The target is a head-tail adaptor protein from Hyphomicrobiales, or possibly one domain of it: MTIGQMQELVVPEQYVAGGDDGYGNPGPGIWTGVEAWARIQPLKGSETVIAARLSGKQPVVIHLRWTPDLSDMTTAWRVRHADSGVIYDIKSVANMDEKREFLELLAERIT

The starting design is a 76-residue minibinder: QQQEEEEEEAEEAEEAFIISSHKAHHPLHMQQRKAVRQNKGLSKEEKYEQREALWDQFVDAFSNAVQAYEEAAAQQ

Structure prediction before any mutation:
Amino acid sequence: MTIGQMQELVVPEQYVAGGDDGYGNPGPGIWTGVEAWARIQPLKGSETVIAARLSGKQPVVIHLRWTPDLSDMTTAWRVRHADSGVIYDIKSVANMDEKREFLELLAERIT
Amino acid sequence: QQQEEEEEEAEEAEEAFIISSHKAHHPLHMQQRKAVRQNKGLSKEEKYEQREALWDQFVDAFSNAVQAYEEAAAQQ
């Protein structure tokens, strides 16, 4: 039950490419981010359609409180659920109102 | 092989629809939130509660659109 409450601890993460080895070869990159409280709401689907999705991917809406640390979030970022390690691929980013109070993400579980 | 390619294309089309549906529904949701924000007859708590209800309505409308798409696609 996540409706009406931001009870999930997540980490919106940006991929930061690794450093140069001095010859133009980047090292391994890392995902870096800050913890945030979020609400995660899976989209509903029919029983028949859900059963036909063999990939196991499920679209979700993630609601976050806006902060300056998240102001640059794009679909290149991801969201990691802190407790379970589940990764969500961000498919769309929207600000829910003009006052920069909330962010709304369409995402898809990939793990 | 042919079936696997068709499944990938269907998944990509569904993903594109979901993204497009999100982008189509978001402006309406923002308009509704603006109306609540501008309603001076509401307390701060009432505005919060109404905006929470609008979130739920937006998610429901979005989910219903996706479900309808998926059901239509499954009957093809």
């Amino acid at each position: 039950m996540t409706i009406g409450q931001m009870q999930e601890l997540v980490v919106p993460e940006q991929y930061v490419a690794g450093g140069d080895d001095g010859y133009g070869n980047p090292g391994p990159g890392i995902w870096t981010g800050v913890e945030a409280w979020a609400r995660i709401q899976p989209l509903k689907g029919s029983e028949t359609v859900i059963a036909a999705r063999l990939s196991g991917k499920q679209p979700v809406v993630i609601h976050l409180r806006w902060t300056p640390d998240l102001s640059d979030m794009t679909t290149a970022w991801r969201v990691r659920h802190a407790d379970s390690g589940v990764i969500y691929d961000i498919k769309s980013v929207a600000n829910m109102d003009e006052k920069r109070e909330f962010l709304e993400l369409l995402a898809e579980r990939i793990t | 092989q042919q079936q696997e390619e068709e499944e990938e294309e269907a998944e990509e089309a569904e993903e594109a629809f979901i993204i497009s549906s999100h982008k189509a529904h978001h402006p309406l949701h923002m308009q509704q939130r603006k109306a609540v924000r501008q309603n001076k007859g509401l307390s701060k708590e009432e505005k919060y509660e109404q905006r929470e209800a609008l979130w739920d309505q937006f998610v429901d409308a979005f989910s219903n659109a996706v479900q309808a798409y998926e059901e239509a696609a499954a009957q093809q």

The binder lays two helices across the target's strands and neighbouring loops. The site includes nonpolar L43, V61, A94 and L106, along with charged R39, R53, K91 and E104. All structures and gains or losses in binding here are computed, and no measurement has checked them. Each variant is compared with the parent sequence, meaning the best design so far.

What happens with H22M, in the binder's first helix?

Result: The variant scores far below the parent sequence. H22 hydrogen-bonds to target S92 and E104 and rests against S92 and L106, whereas the methionine variant has no reliable docking arrangement. A flexible chain may be a poor substitute for a flat ring here.

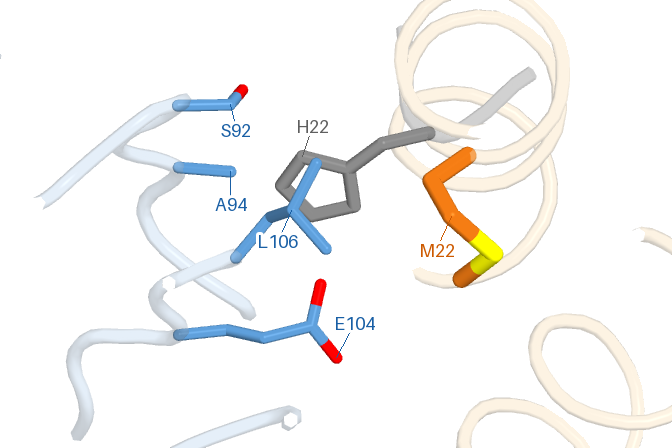
H22M overlaid on the parent's pose near target S92, A94, E104 and L106, with the old side chain gray, the new one orange and target residues blue. Here and below, any dashes link polar atoms that lie close in one sampled model; a bond that most other predictions lack is treated as absent in the text.

How does E11R, a charge reversal earlier in that helix, fare?

Result: The predicted effect is negative. E11 only grazes target S55, and with arginine the binder cannot be placed confidently. So faint a contact explains little, though a positive charge may be unwelcome near the target's R53.

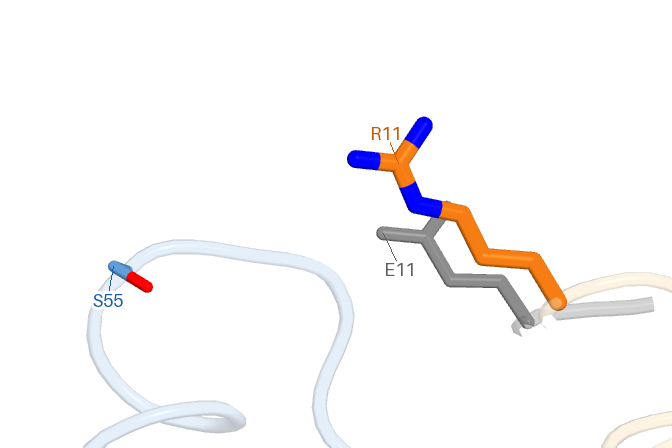
E11R beside target S55.

What if binder R37 becomes tyrosine, R37Y?

Result: This edit is predicted to weaken binding. R37 forms a salt bridge with target E98 and lies against K99. Tyrosine cannot pair charges with this acid-rich loop, which may be why the variant's placement is uncertain.

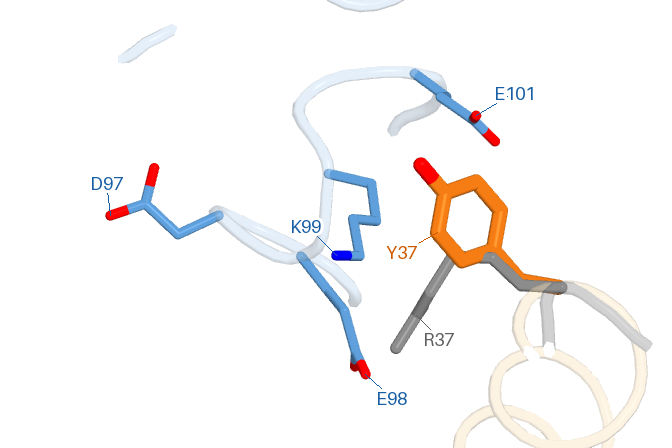
R37Y near target D97, E98, K99 and E101.

Does H29L, in the first helix, make a difference?

Result: The variant scores about level with the parent sequence, which stays. Leucine leans on target M96 just as histidine does. Salt bridges from binder E14 to target R53 and binder E52 to target R39 disappear, with no evident net cost.

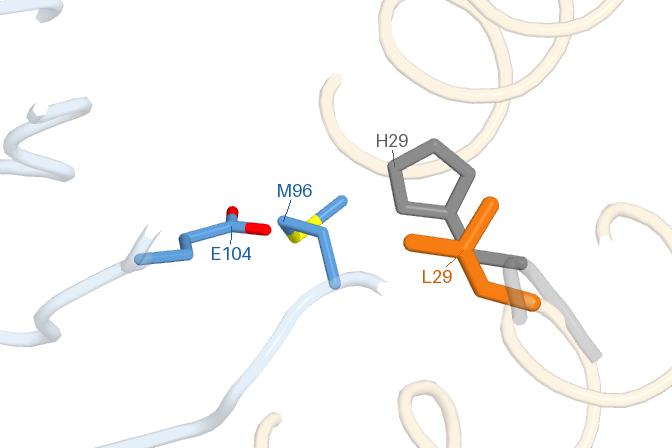
H29L with target M96 and E104.

What about E15H, also in the first helix?

Result: It scores below the parent sequence. E15 touches target K91 and forms a salt bridge with it, while sitting near the like-charged E108. The histidine variant has no dependable pose, suggesting that the attraction to K91 outweighs any repulsion from E108.

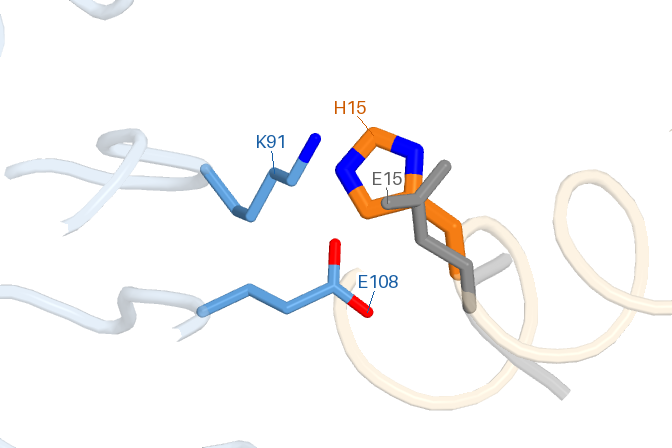
E15H near target K91 and E108.

In the second helix, what does W55F do?

Result: The edit is predicted to strengthen binding, and this variant becomes the parent sequence. Tryptophan packs against target R39 and H63; phenylalanine keeps both and adds Q41 and V61. The smaller ring seems to settle better among these strand residues, although binder M30 loses touch with target D97.

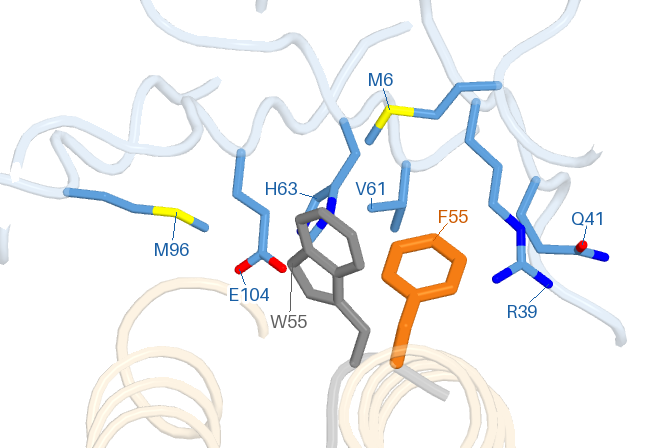
W55F among target R39, Q41, V61 and H63.

One turn further along, how does V59S compare?

Result: The predicted effect is strongly negative. Both valine and serine touch target Q41, so the contacts alone do not account for it. Serine offers less nonpolar surface and may leave this spot poorly filled.

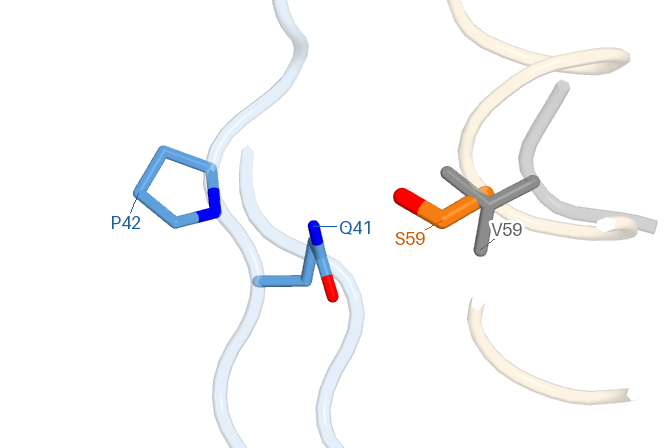
V59S beside target Q41 and P42.

What follows from F55I, which puts a branched side chain in place of the ring?

Result: This variant scores below the parent sequence. Phenylalanine sits against target R39, Q41, V61 and H63, while isoleucine merely brushes R39, Q41 and H63. Binder H26 and H29 also lose contacts with target E104, and binder F58 with V61, though smaller patches form at target D97 and Q5. Position 55 apparently suits a compact aromatic ring, rather than just any hydrophobic group.

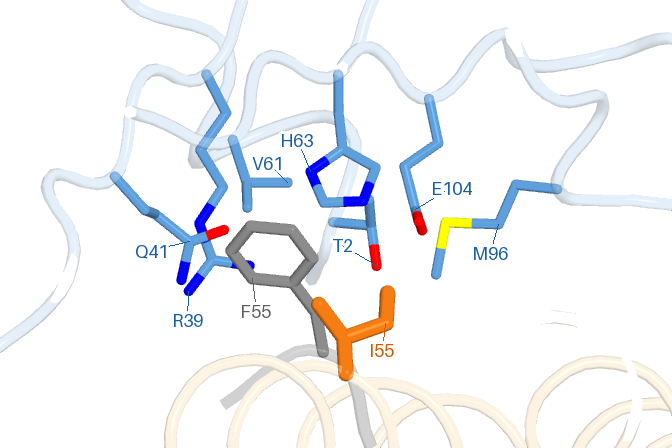
F55I facing target R39, Q41, V61 and H63.

What happens when E52G removes a side chain from the second helix?

Result: The predicted effect is roughly neutral, and the edit is not kept. Glutamate forms a salt bridge with target R39, which glycine hardly reaches. That bridge therefore appears dispensable.

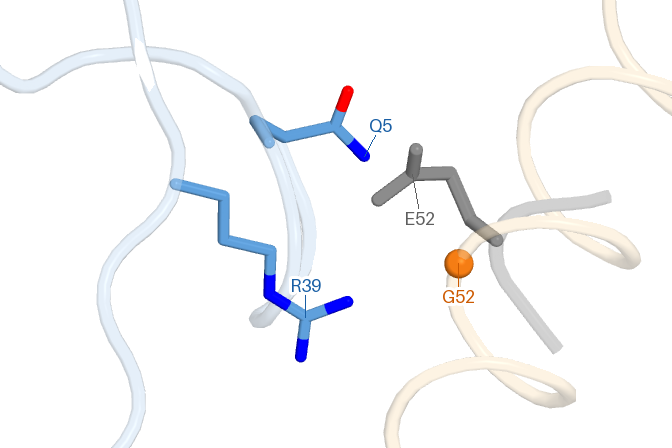
E52G near target Q5 and R39.

And E52T, at the same position?

Result: It is predicted to weaken binding sharply. Threonine gives up the bridge and only skims target Q5 and R39. Binder H22 also loses its hydrogen bond to target E104, F58 its contact with V61, and D60 its salt bridge with K44. Since glycine is tolerated, the likelier problem is that threonine's branched shape disturbs how the helix sits.

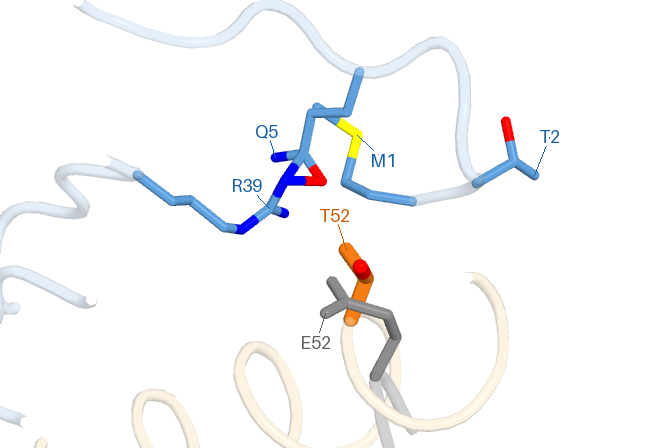
E52T near target Q5 and R39.

Back in the first helix, what does H22F bring?

Result: The variant scores far above the parent sequence and takes its place, carrying W55F along. Histidine's hydrogen bonds to target S92 and E104 go, and phenylalanine packs against V61, S92, A94, L105 and L106. Binder F55 gains contact with target E104, while H26 and F58 lose packing. This largely nonpolar patch seems to reward a hydrophobic ring, and the methionine outcome suggests that shape matters as well as hydrophobicity.

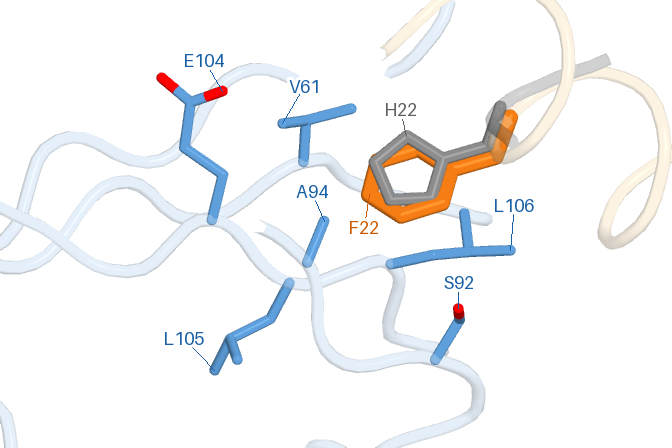
H22F among target V61, S92, A94, E104, L105 and L106.

Does A73L, near the end of the second helix, change anything?

Result: Predicted binding is essentially unchanged, so alanine stays. Neither residue makes a lasting contact with the target, and the extra bulk probably has nothing to press against.

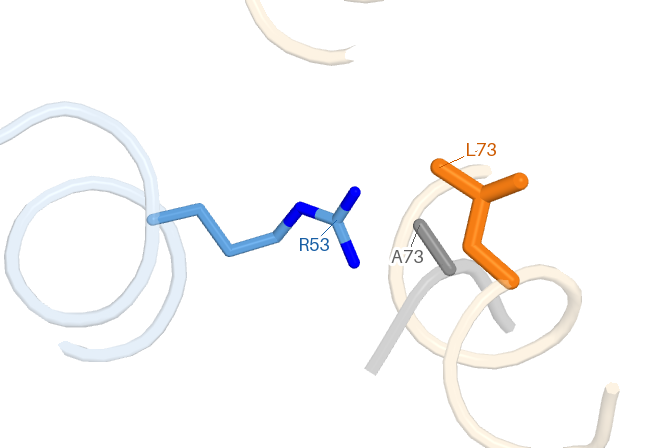
A73L with target R53.

How does E52D, which keeps the charge on a shorter side chain, fare?

Result: The predicted effect is negative. Aspartate loses the salt bridge to target R39, making only glancing contact with T2, Q5 and R39. Binder Y48 loses a hydrogen bond to the backbone of target G4, although binder F22 and R33 gain contacts with E104. Given glycine's outcome, a short, awkwardly placed side chain seems a better explanation than the missing bridge.

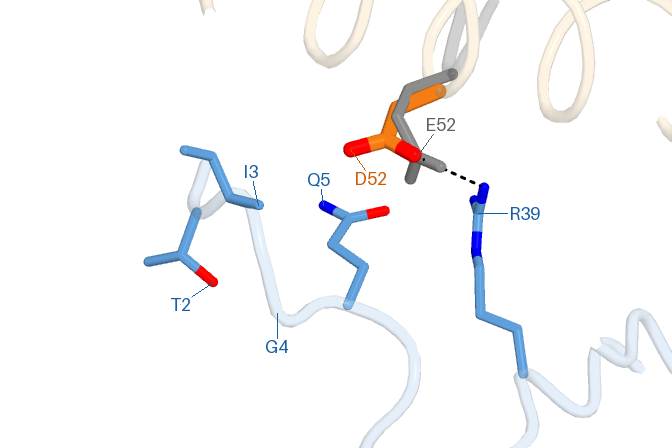
E52D near target T2, G4, Q5 and R39.

What comes of Q67I, in the second helix?

Result: It scores much the same as the parent sequence and is not carried forward. Glutamine touches target G45, and isoleucine reaches K44 as well. Meanwhile binder S63 loses contact with target L43, and Y48 its hydrogen bond to G4, so the changes may cancel.

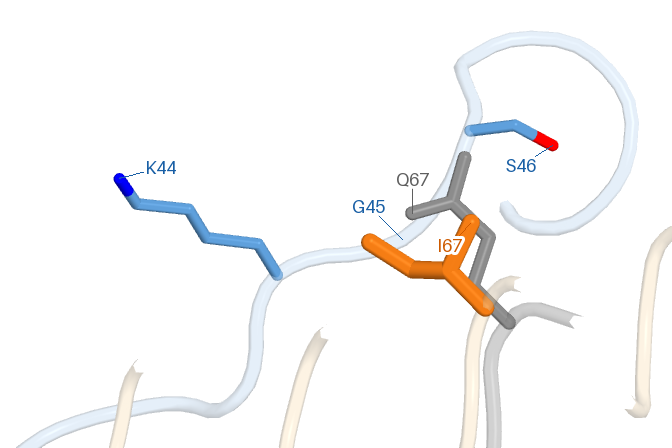
Q67I beside target K44, G45 and S46.

What if F58R brings a positive charge into the second helix?

Result: The variant scores far below the parent sequence. F58 only lightly touches target V61 and E104, whereas arginine packs against E104 and forms a salt bridge with it. However, binder H26 and H29 lose their hydrogen bonds to E104, with H26 turning to target N95, and binder E15 loses packing on K91. Arginine may displace existing partners of E104, so a new salt bridge need not be a net gain.

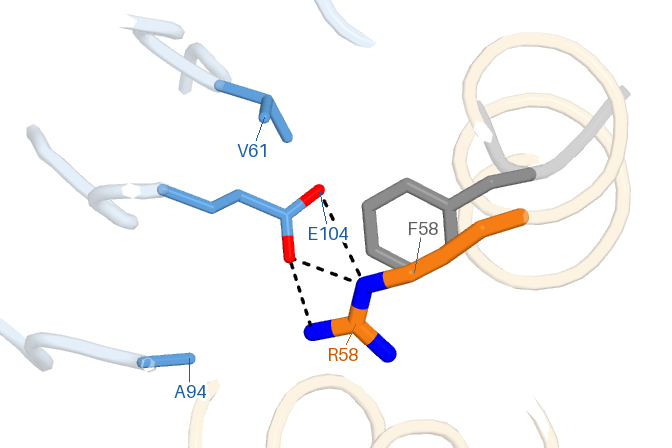
F58R near target V61, A94 and E104.

How does H29Y compare, in the first helix?

Result: The predicted effect is negligible, and the parent sequence stays. In this parent, H29 hydrogen-bonds to target E104. Tyrosine keeps that bond and adds packing on E104, as does binder H26, but Y48 loses its hydrogen bond to target G4. Together with the leucine variant, this suggests that position 29 is permissive.

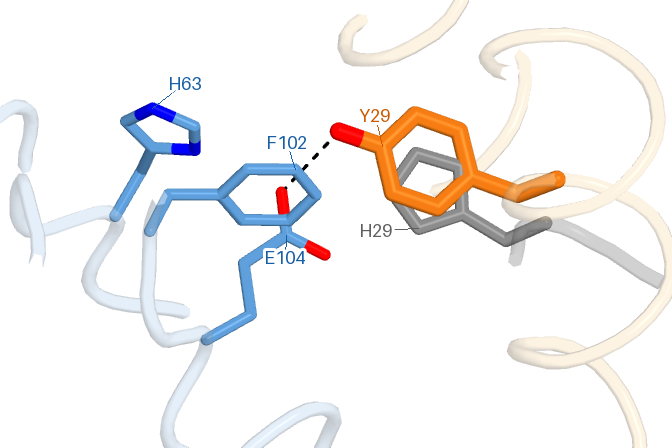
H29Y near target H63, F102 and E104.

The best design overall carries W55F and H22F, scores far above the starting design, and has a confidently predicted interface: QQQEEEEEEAEEAEEAFIISSFKAHHPLHMQQRKAVRQNKGLSKEEKYEQREALFDQFVDAFSNAVQAYEEAAAQQ

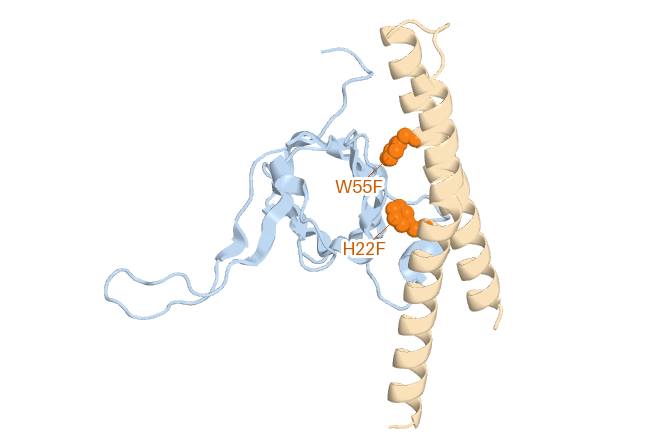
The final complex, with the target pale blue, the binder pale orange and the side chains that differ from the start as orange spheres.

The predictions favor a binder that presses compact aromatic rings onto the target's strands. Phenylalanine at binder position 22 covers target V61, S92, A94, L105 and L106, and phenylalanine at 55 fits against R39, Q41, V61, H63 and E104. Beside them, the predictions favor valine over serine at 59 and phenylalanine over arginine at 58. Binder I18, I19, F62 and V66 extend the modelled nonpolar contact over target L106 and L43, though none is tested by an edit.

Around this core, the predictions favor keeping binder E15 opposite target K91, R37 by the acidic loop, where it pairs with E101 in the final model, and glutamate rather than arginine at 11. Positions 29, 67 and 73 tolerate the substitutions tried, with no predicted gain, and 52 accepts glutamate or glycine. The models argue against methionine at 22, isoleucine at 55, threonine or aspartate at 52, and adding a salt bridge at the expense of contacts already in place.